# Mutational analysis of a minibinder against a NUDIX domain-containing protein

The target is a NUDIX domain-containing protein from Streptomycetaceae.

Target sequence: MIPPKPRTPRQAARTVVRDPLGAVFLLRYDNEEVGPHWALPGGGLDPGESPREGARRELREETGWSDLEPGPLLCTWTHDFTRAAVPVRQHEHVYLADAPGPRRELGPDAATDHLADGILGWRWWTPEELRRTDEEIWPPRLHDLLDGWSPGDRPADLGYVPVRGGSDIVG

Starting binder sequence: SRFQEMRRQVRAVLRELAGMPEGRERLEAMAEALRAKGFTAERLREFLEVEGPLKNPKLYAELRTVLELIAEME

Predicted structure:
């Protein structure tokens, strides 16, 4: 009997970018391990980075928006996935950044940078679209998290949350 | 940081070569362009160890081939 391989821990950080009408910027992923989903700009931390530093760097790399800074911590959560035969347990810090204008355009290098990061597209999602969608959105129930959040609130600790294509899940 | 500078250099090479079709010729061009930026086989290996395959497994595999090409040029 072969014991299951331990998951490689990974720290990641992401930013909810929200426009003045409440729309949220999301990136499209579709890989063979987890299938199609939408996620926030962000990714794994570089050596020596704090979560806030990583969120800032990833935001700039993936959007070209150098004038936005991660603001308050909105939530943390943990999920499992396997990619390229590497089983991962990823812990994420999720920050909020309010953009000053609606539906910002990406910087000029975004398409090429997205290919290097495996990002297939992007869009702005209204609160209503987030509430109604059957698509896989990470973190799960993003609309509830944002609807319930006010300045000064403590970050939500979502704990371990199963995602599509991850480890077995209790329904 | 030194790692982030290496990533910027790798991305610059990818932008320069974005118009080339996938294949051996493009991998050889990537090796030449990275060498021109000062990458040795050891430096590219260090970068790949930290970057890992998770963001883009296909690109990771391509860069491991580029690593071998650079090593042959040394």
């Amino acid at each position: 009997m072969i014991p299951p391989k331990p998951r490689t821990p990974r720290q990641a950080a992401r930013t909810v970018v929200r426009d003045p009408l409440g729309a949220v910027f999301l990136l499209r992923y579709d890989n063979e391990e987890v299938g199609p989903h939408w996620a926030l700009p962000g990714g794994g931390l570089d050596p020596g980075e704090s979560p806030r530093e990583g969120a800032r760097r990833e935001l700039r790399e993936e959007t070209g928006w150098s004038d936005l800074e991660p603001g308050p911590l909105l939530c943390t959560w943990t999920h499992d996935f396997t990619r390229a035969a590497v089983p991962v347990r990823q812990h994420e810090h999720v920050y909020l950044a309010d953009a000053p204008g609606p539906r910002r355009e990406l910087g000029p290098d975004a398409a090429t940078d997205h290919l290097a990061d495996g990002i297939l597209g992007w869009r702005w999602w209204t609160p209503e679209e987030l509430r109604r969608t059957d698509e896989e959105i990470w973190p799960p129930r993003l609309h509830d998290l944002l609807d319930g959040w006010s300045p000064g609130d403590r970050p939500a600790d979502l704990g371990y949350v199963p995602v599509r294509g991850g480890s077995d899940i209790v329904g | 940081s030194r790692f982030q500078e290496m990533r910027r250099q790798v991305r610059a090479v990818l932008r320069e070569l974005a118009g080339m079709p996938e294949g051996r010729e493009r991998l050889e061009a990537m090796a030449e362009a990275l060498r021109a930026k000062g990458f040795t086989a050891e430096r590219l290996r260090e970068f790949l160890e930290v970057e890992g395959p998770l963001k883009n497994p296909k690109l990771y595999a391509e860069l491991r081939t580029v690593l071998e090409l650079i090593a042959e040029m040394e």

All structures and binding outcomes described here are computational predictions, and none has been measured.

## L54M+A61L

In simulations of the complex, L54M+A61L is predicted to bind less favorably than the starting sequence, which remains the working design. In the binder's loop, Met54 keeps the contacts of Leu54 with target Arg10, Arg83 and Val88 and adds Phe81. Binder position 61, in helix 4, makes no lasting contact as either residue. Binder Gln4 loses its hydrogen bond to target Asp46, which may contribute to the decline.

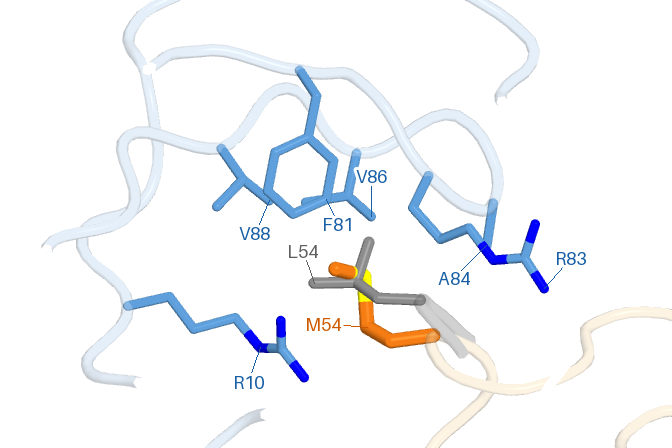
L54M beside target Arg10, Phe81, Arg83 and Val88, with the old side chain gray, the new one orange and target residues blue. Only one of the repeated predictions is pictured each time, with dashes for its possible hydrogen bonds; the text follows the consensus of the predictions, so the two can differ.

## L54E+K55V

According to the prediction, L54E+K55V binds far worse than the working design. No reliable pose emerges. Binder Leu54 had packed against target Arg10, Arg83 and Val88, while its loop neighbor Lys55 formed salt bridges with target Glu58 and Asp117. Removing a positive charge and adding a negative one probably suits this acidic region poorly.

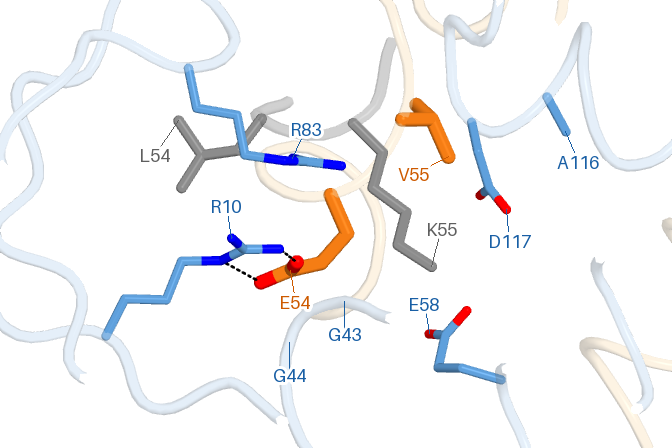
L54E+K55V among target Arg10, Glu58, Arg83 and Asp117.

## L27S+L54M

Relative to the working design, L27S+L54M strengthens the predicted association, and both mutations are carried forward. Binder Met54 retains the backbone hydrogen bond to target Arg83 and the packing against Arg83 and Val88, exchanging Arg10 for Val86. Flexible methionine may fit these valines well. Binder position 27, in helix 2, has no stable target contact before or after, so the contacts do not settle why this pair fares better than L54M+A61L.

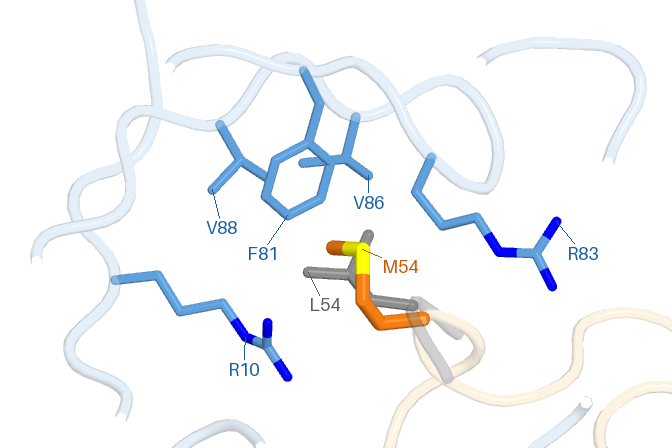
L54M beside target Arg83, Val86 and Val88.

## R11H+V50M

The R11H+V50M variant is expected to bind far more weakly than the working design. Its placement on the target is uncertain. Binder Arg11, in helix 1, had formed salt bridges with target Asp113 and Asp117, which a shorter, mostly neutral histidine is unlikely to preserve. In helix 3, methionine may also crowd the spot where binder Val50 rested on target Pro47.

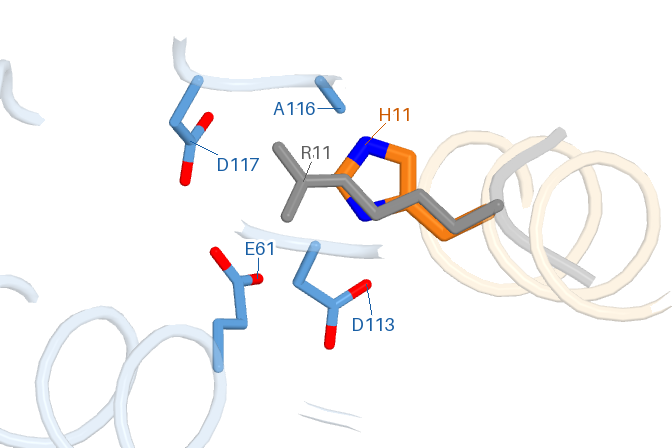
R11H near target Glu61, Asp113 and Asp117.

## Q4E+A61L

Predicted affinity improves after Q4E+A61L, and this variant becomes the working design. In helix 1, binder Glu4 still lies against target Arg57, but loses the glutamine's hydrogen bonds to Asp46 and Glu49 and sits near the like-charged Glu61. Binder Leu61 has no steady partner. Elsewhere, binder Phe3 shifts from target Asp46 to Pro47, Met54 regains target Arg10, and Lys55 loses its salt bridge to target Asp117. Attraction between Glu4 and target Arg57 may help, but these mixed changes do not clearly explain the gain.

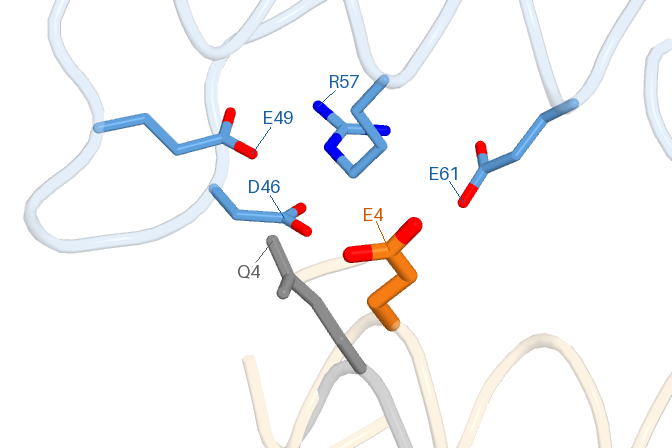
Q4E among target Asp46, Glu49, Arg57 and Glu61.

## E4D+V50A

In the modelled complex, E4D+V50A binds far less favorably than the working design. Binder Asp4 still touches target Arg57, but its shorter side chain holds the negative charge near Asp46 as well as Glu61. Binder Ala50 still meets target Pro47, with less nonpolar surface to offer than valine. Added repulsion and thinner packing could both contribute.

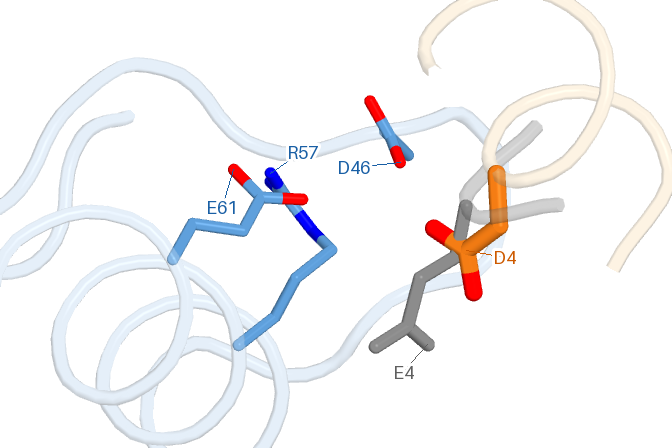
E4D beside target Asp46, Arg57 and Glu61.

## V50P+E51F

The prediction has V50P+E51F binding far worse than the working design. The model finds no dependable arrangement. Replacing binder Glu51 removes a like charge near target Asp117, but introduces a bulky ring. Proline, lacking a backbone amide hydrogen, may also distort helix 3 where binder Val50 met target Pro47.

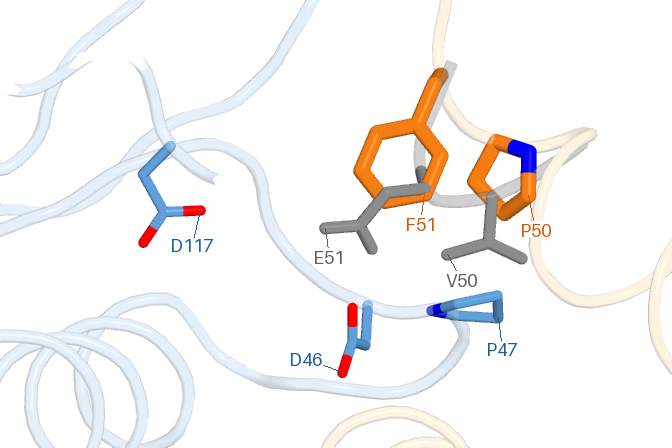
V50P+E51F laid onto the earlier design's pose, near target Asp46, Pro47 and Asp117.

## F3Q+R7H

Compared with the working design, F3Q+R7H greatly weakens the computed association. The variant cannot be placed with confidence. In helix 1, binder Phe3 had covered target Pro47, and binder Arg7 had paired with target Asp46 and Glu61. The mutations probably sacrifice both ring packing and charge pairing.

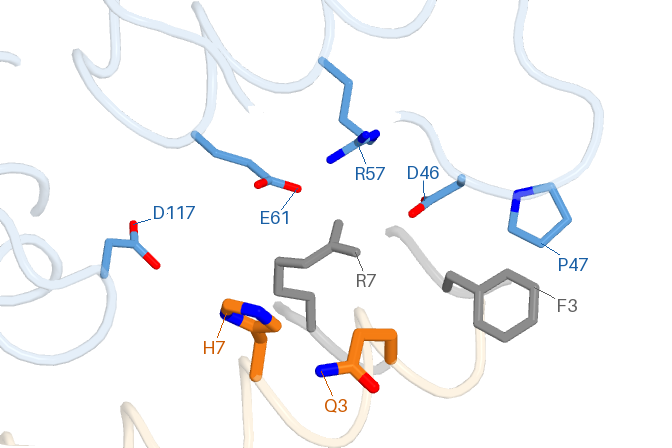
F3Q+R7H near target Asp46, Pro47, Arg57 and Glu61.

## K55W+P57W

The K55W+P57W variant is expected to bind much more weakly than the working design. No convincing complex results. Binder Lys55 had formed salt bridges with target Glu58 and Glu62, which tryptophan cannot reproduce. Binder Pro57 had rested against target Arg83 and Ala84, and another large ring here, at the start of helix 4, may be hard to accommodate.

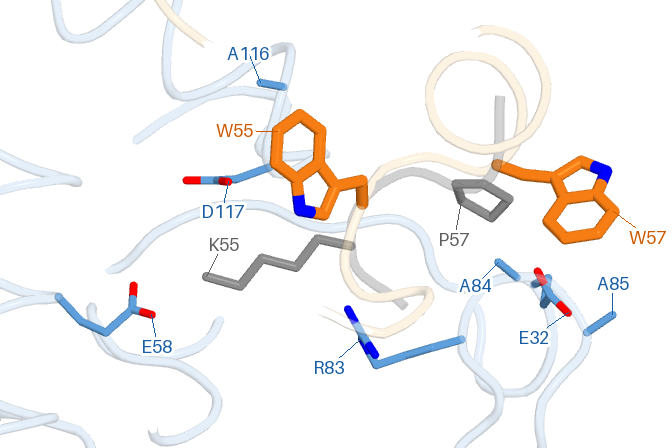
K55W+P57W among target Glu58, Arg83, Ala84 and Asp117.

## L14F+E51P

Computed affinity after L14F+E51P falls far below that of the working design. In helix 1, binder Phe14 packs against target Leu115 and Ala116, where leucine only grazed Ala116. Binder Pro51 removes the like charge near target Asp117 and gains a backbone hydrogen bond to target Arg10. However, binder Pro53 loses target Ala84, and Met54 loses target Arg10 and Val86. The disturbed loop packing may outweigh the new contacts.

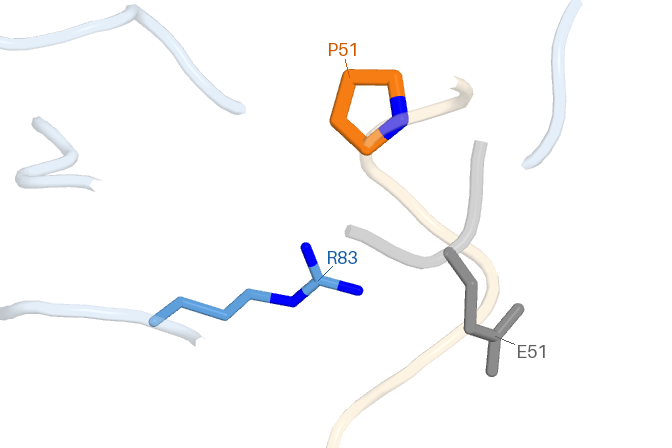
E51P near target Arg83, with the old binder laid onto the new pose.

## F3R+M54Y

In simulations, F3R+M54Y is predicted to bind much less favorably than the working design. Its pose is unresolved. Arginine replaces the binder ring that lay on target Pro47, while tyrosine may be too large and rigid for the space binder Met54 occupied among target Arg10, Arg83, Val86 and Val88.

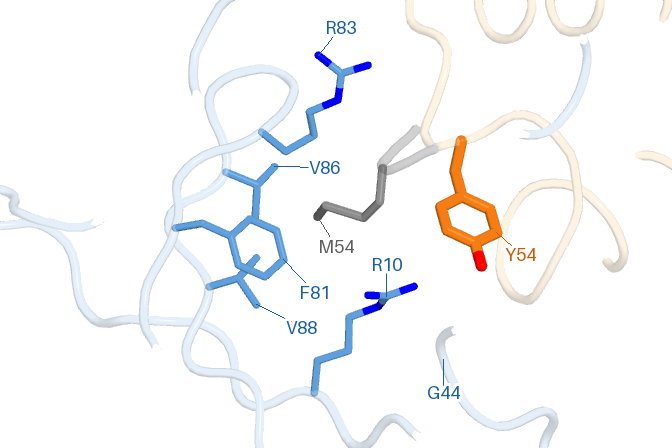
M54Y laid onto the earlier design's pose, among target Arg10, Phe81, Arg83 and Val88.

## R11V+N56F

By the prediction, R11V+N56F binds far worse than the working design. No trustworthy pose is found. Valine cannot replace the salt bridge from binder Arg11 to target Asp117. In the loop, binder Asn56 had hydrogen-bonded to the backbone of target Leu115, a bond unavailable to a phenylalanine side chain. Either loss could account for the result.

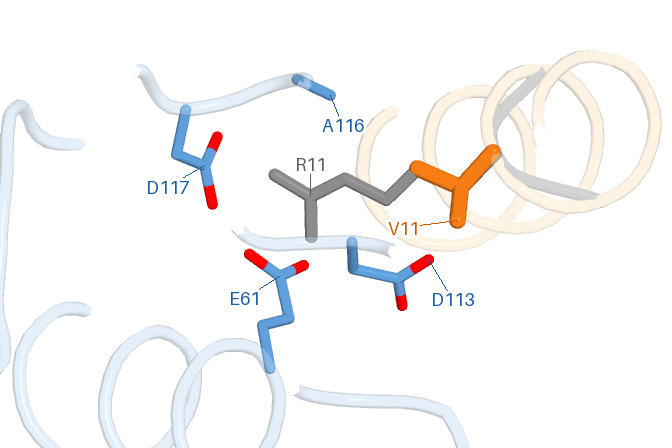
R11V laid onto the earlier design's pose, near target Asp113 and Asp117.

## R11M+K55R

Relative to the working design, R11M+K55R sharply weakens the modelled association. The binding geometry is uncertain. Methionine removes the charge that binder Arg11 presented to target Asp117. Binder Arg55 stays positive, though its broader tip may fit target Glu58 and Glu62 less well than lysine does. The pairing leaves open whether K55R alone is tolerated.

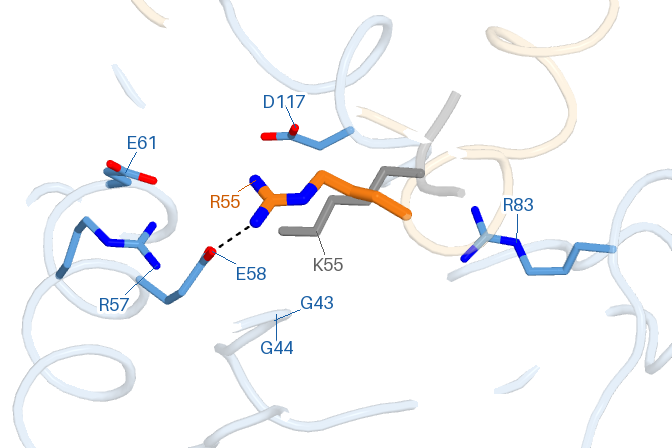
K55R among target Gly43, Glu58, Glu61 and Asp117.

## R15K+M54N

The R15K+M54N variant is predicted to show far weaker binding than the working design. It adopts no well-defined pose. In helix 1, binder Arg15 had touched target Asp109 and Thr112 and formed a salt bridge with Asp113. Lysine keeps the charge with less reach, while the short, polar binder Asn54 probably cannot reproduce methionine's packing against the target valines.

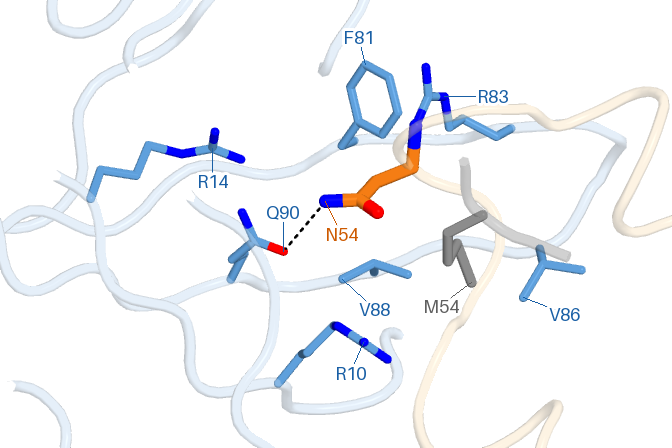
M54N among target Phe81, Arg83, Val86 and Val88.

## R8E+L17Y

Predicted affinity after R8E+L17Y is greatly reduced from that of the working design. No reliable complex emerges, and contacts do not explain why, since neither binder Arg8 nor Leu17 steadily touched the target. Charge reversal near an acidic surface, or disturbed packing of helix 1 within the binder, might be responsible.

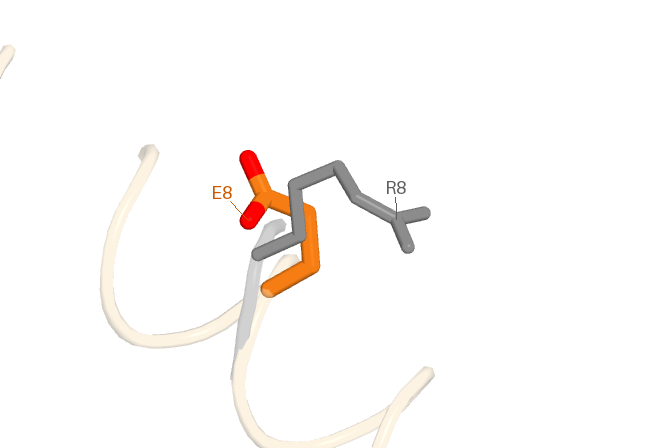
R8E, with no target residue close enough to be drawn.

## L14V+E51N

In simulations of the complex, L14V+E51N is predicted to bind more favorably than the working design, and both mutations are kept. Binder Val14 packs against target Leu115 and Ala116, where leucine made only glancing contact. Neutral binder Asn51 just brushes target Arg10 and removes the like charge near Asp117. Binder Phe3, Arg11 and Pro53 gain packing against target Asp46, Ala116 and Arg83, respectively, although Met54, Lys55 and Pro57 give up some contact. Compact hydrophobic packing and reduced repulsion may both help, but neither mutation is tested alone.

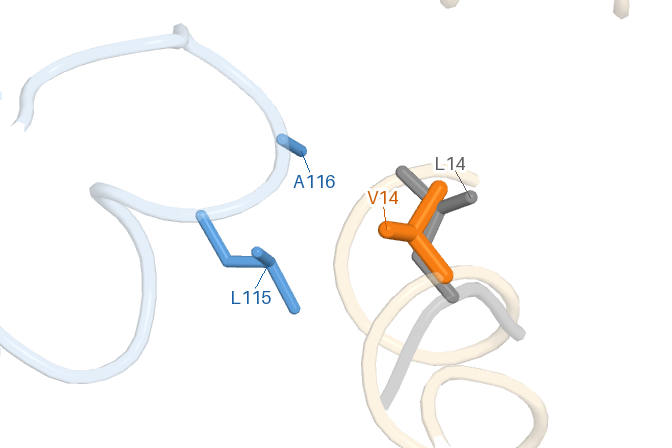
L14V beside target Leu115 and Ala116, with the old binder laid onto the new pose.

## The final design: Q4E+L14V+L27S+E51N+L54M+A61L

This last variant is the best overall, and is predicted to bind far better than the starting design, with a confidently modelled interface.

Final binder sequence: SRFEEMRRQVRAVVRELAGMPEGRERSEAMAEALRAKGFTAERLREFLEVNGPMKNPKLYLELRTVLELIAEME

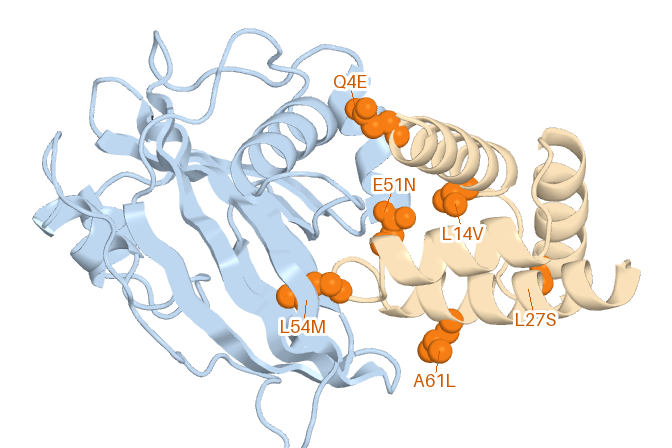
The whole final complex, with the target pale blue, the binder pale orange and side chains that differ from the start as orange spheres.

The predictions favor a binder that meets the target's acidic residues with long, positive side chains. In the final model, binder Arg7 pairs with target Asp46 and Glu61, Arg11 with target Glu61 and Asp117, Arg15 with target Asp113, Lys55 with target Glu58 and Glu62, and Lys58 with target Glu32. Binder Asn56 adds hydrogen bonds to the target backbone at Leu115 and Ala116.

Around these polar anchors, the predictions favor nonpolar residues of suitable size: binder Phe3 and Val50 on target Pro47, a compact Val14 on target Leu115 and Ala116, Pro53 on target Arg83, Ala84 and Val86, and a flexible Met54, here on target Phe81. Binder Leu61 also reaches target Ala84 in this model. The preferred combinations include glutamate over aspartate at binder position 4 and neutral asparagine at 51.

The predictions disfavor removing positive charge from binder positions 7, 8, 11 or 55, placing aromatic rings at 14, 51 or 54 to 57, introducing proline at 50 or 51, and putting glutamate or asparagine at 54. Because every variant carries paired mutations, these preferences are inferred from combinations, and L54M and A61L each appear in both a worse variant and a better one.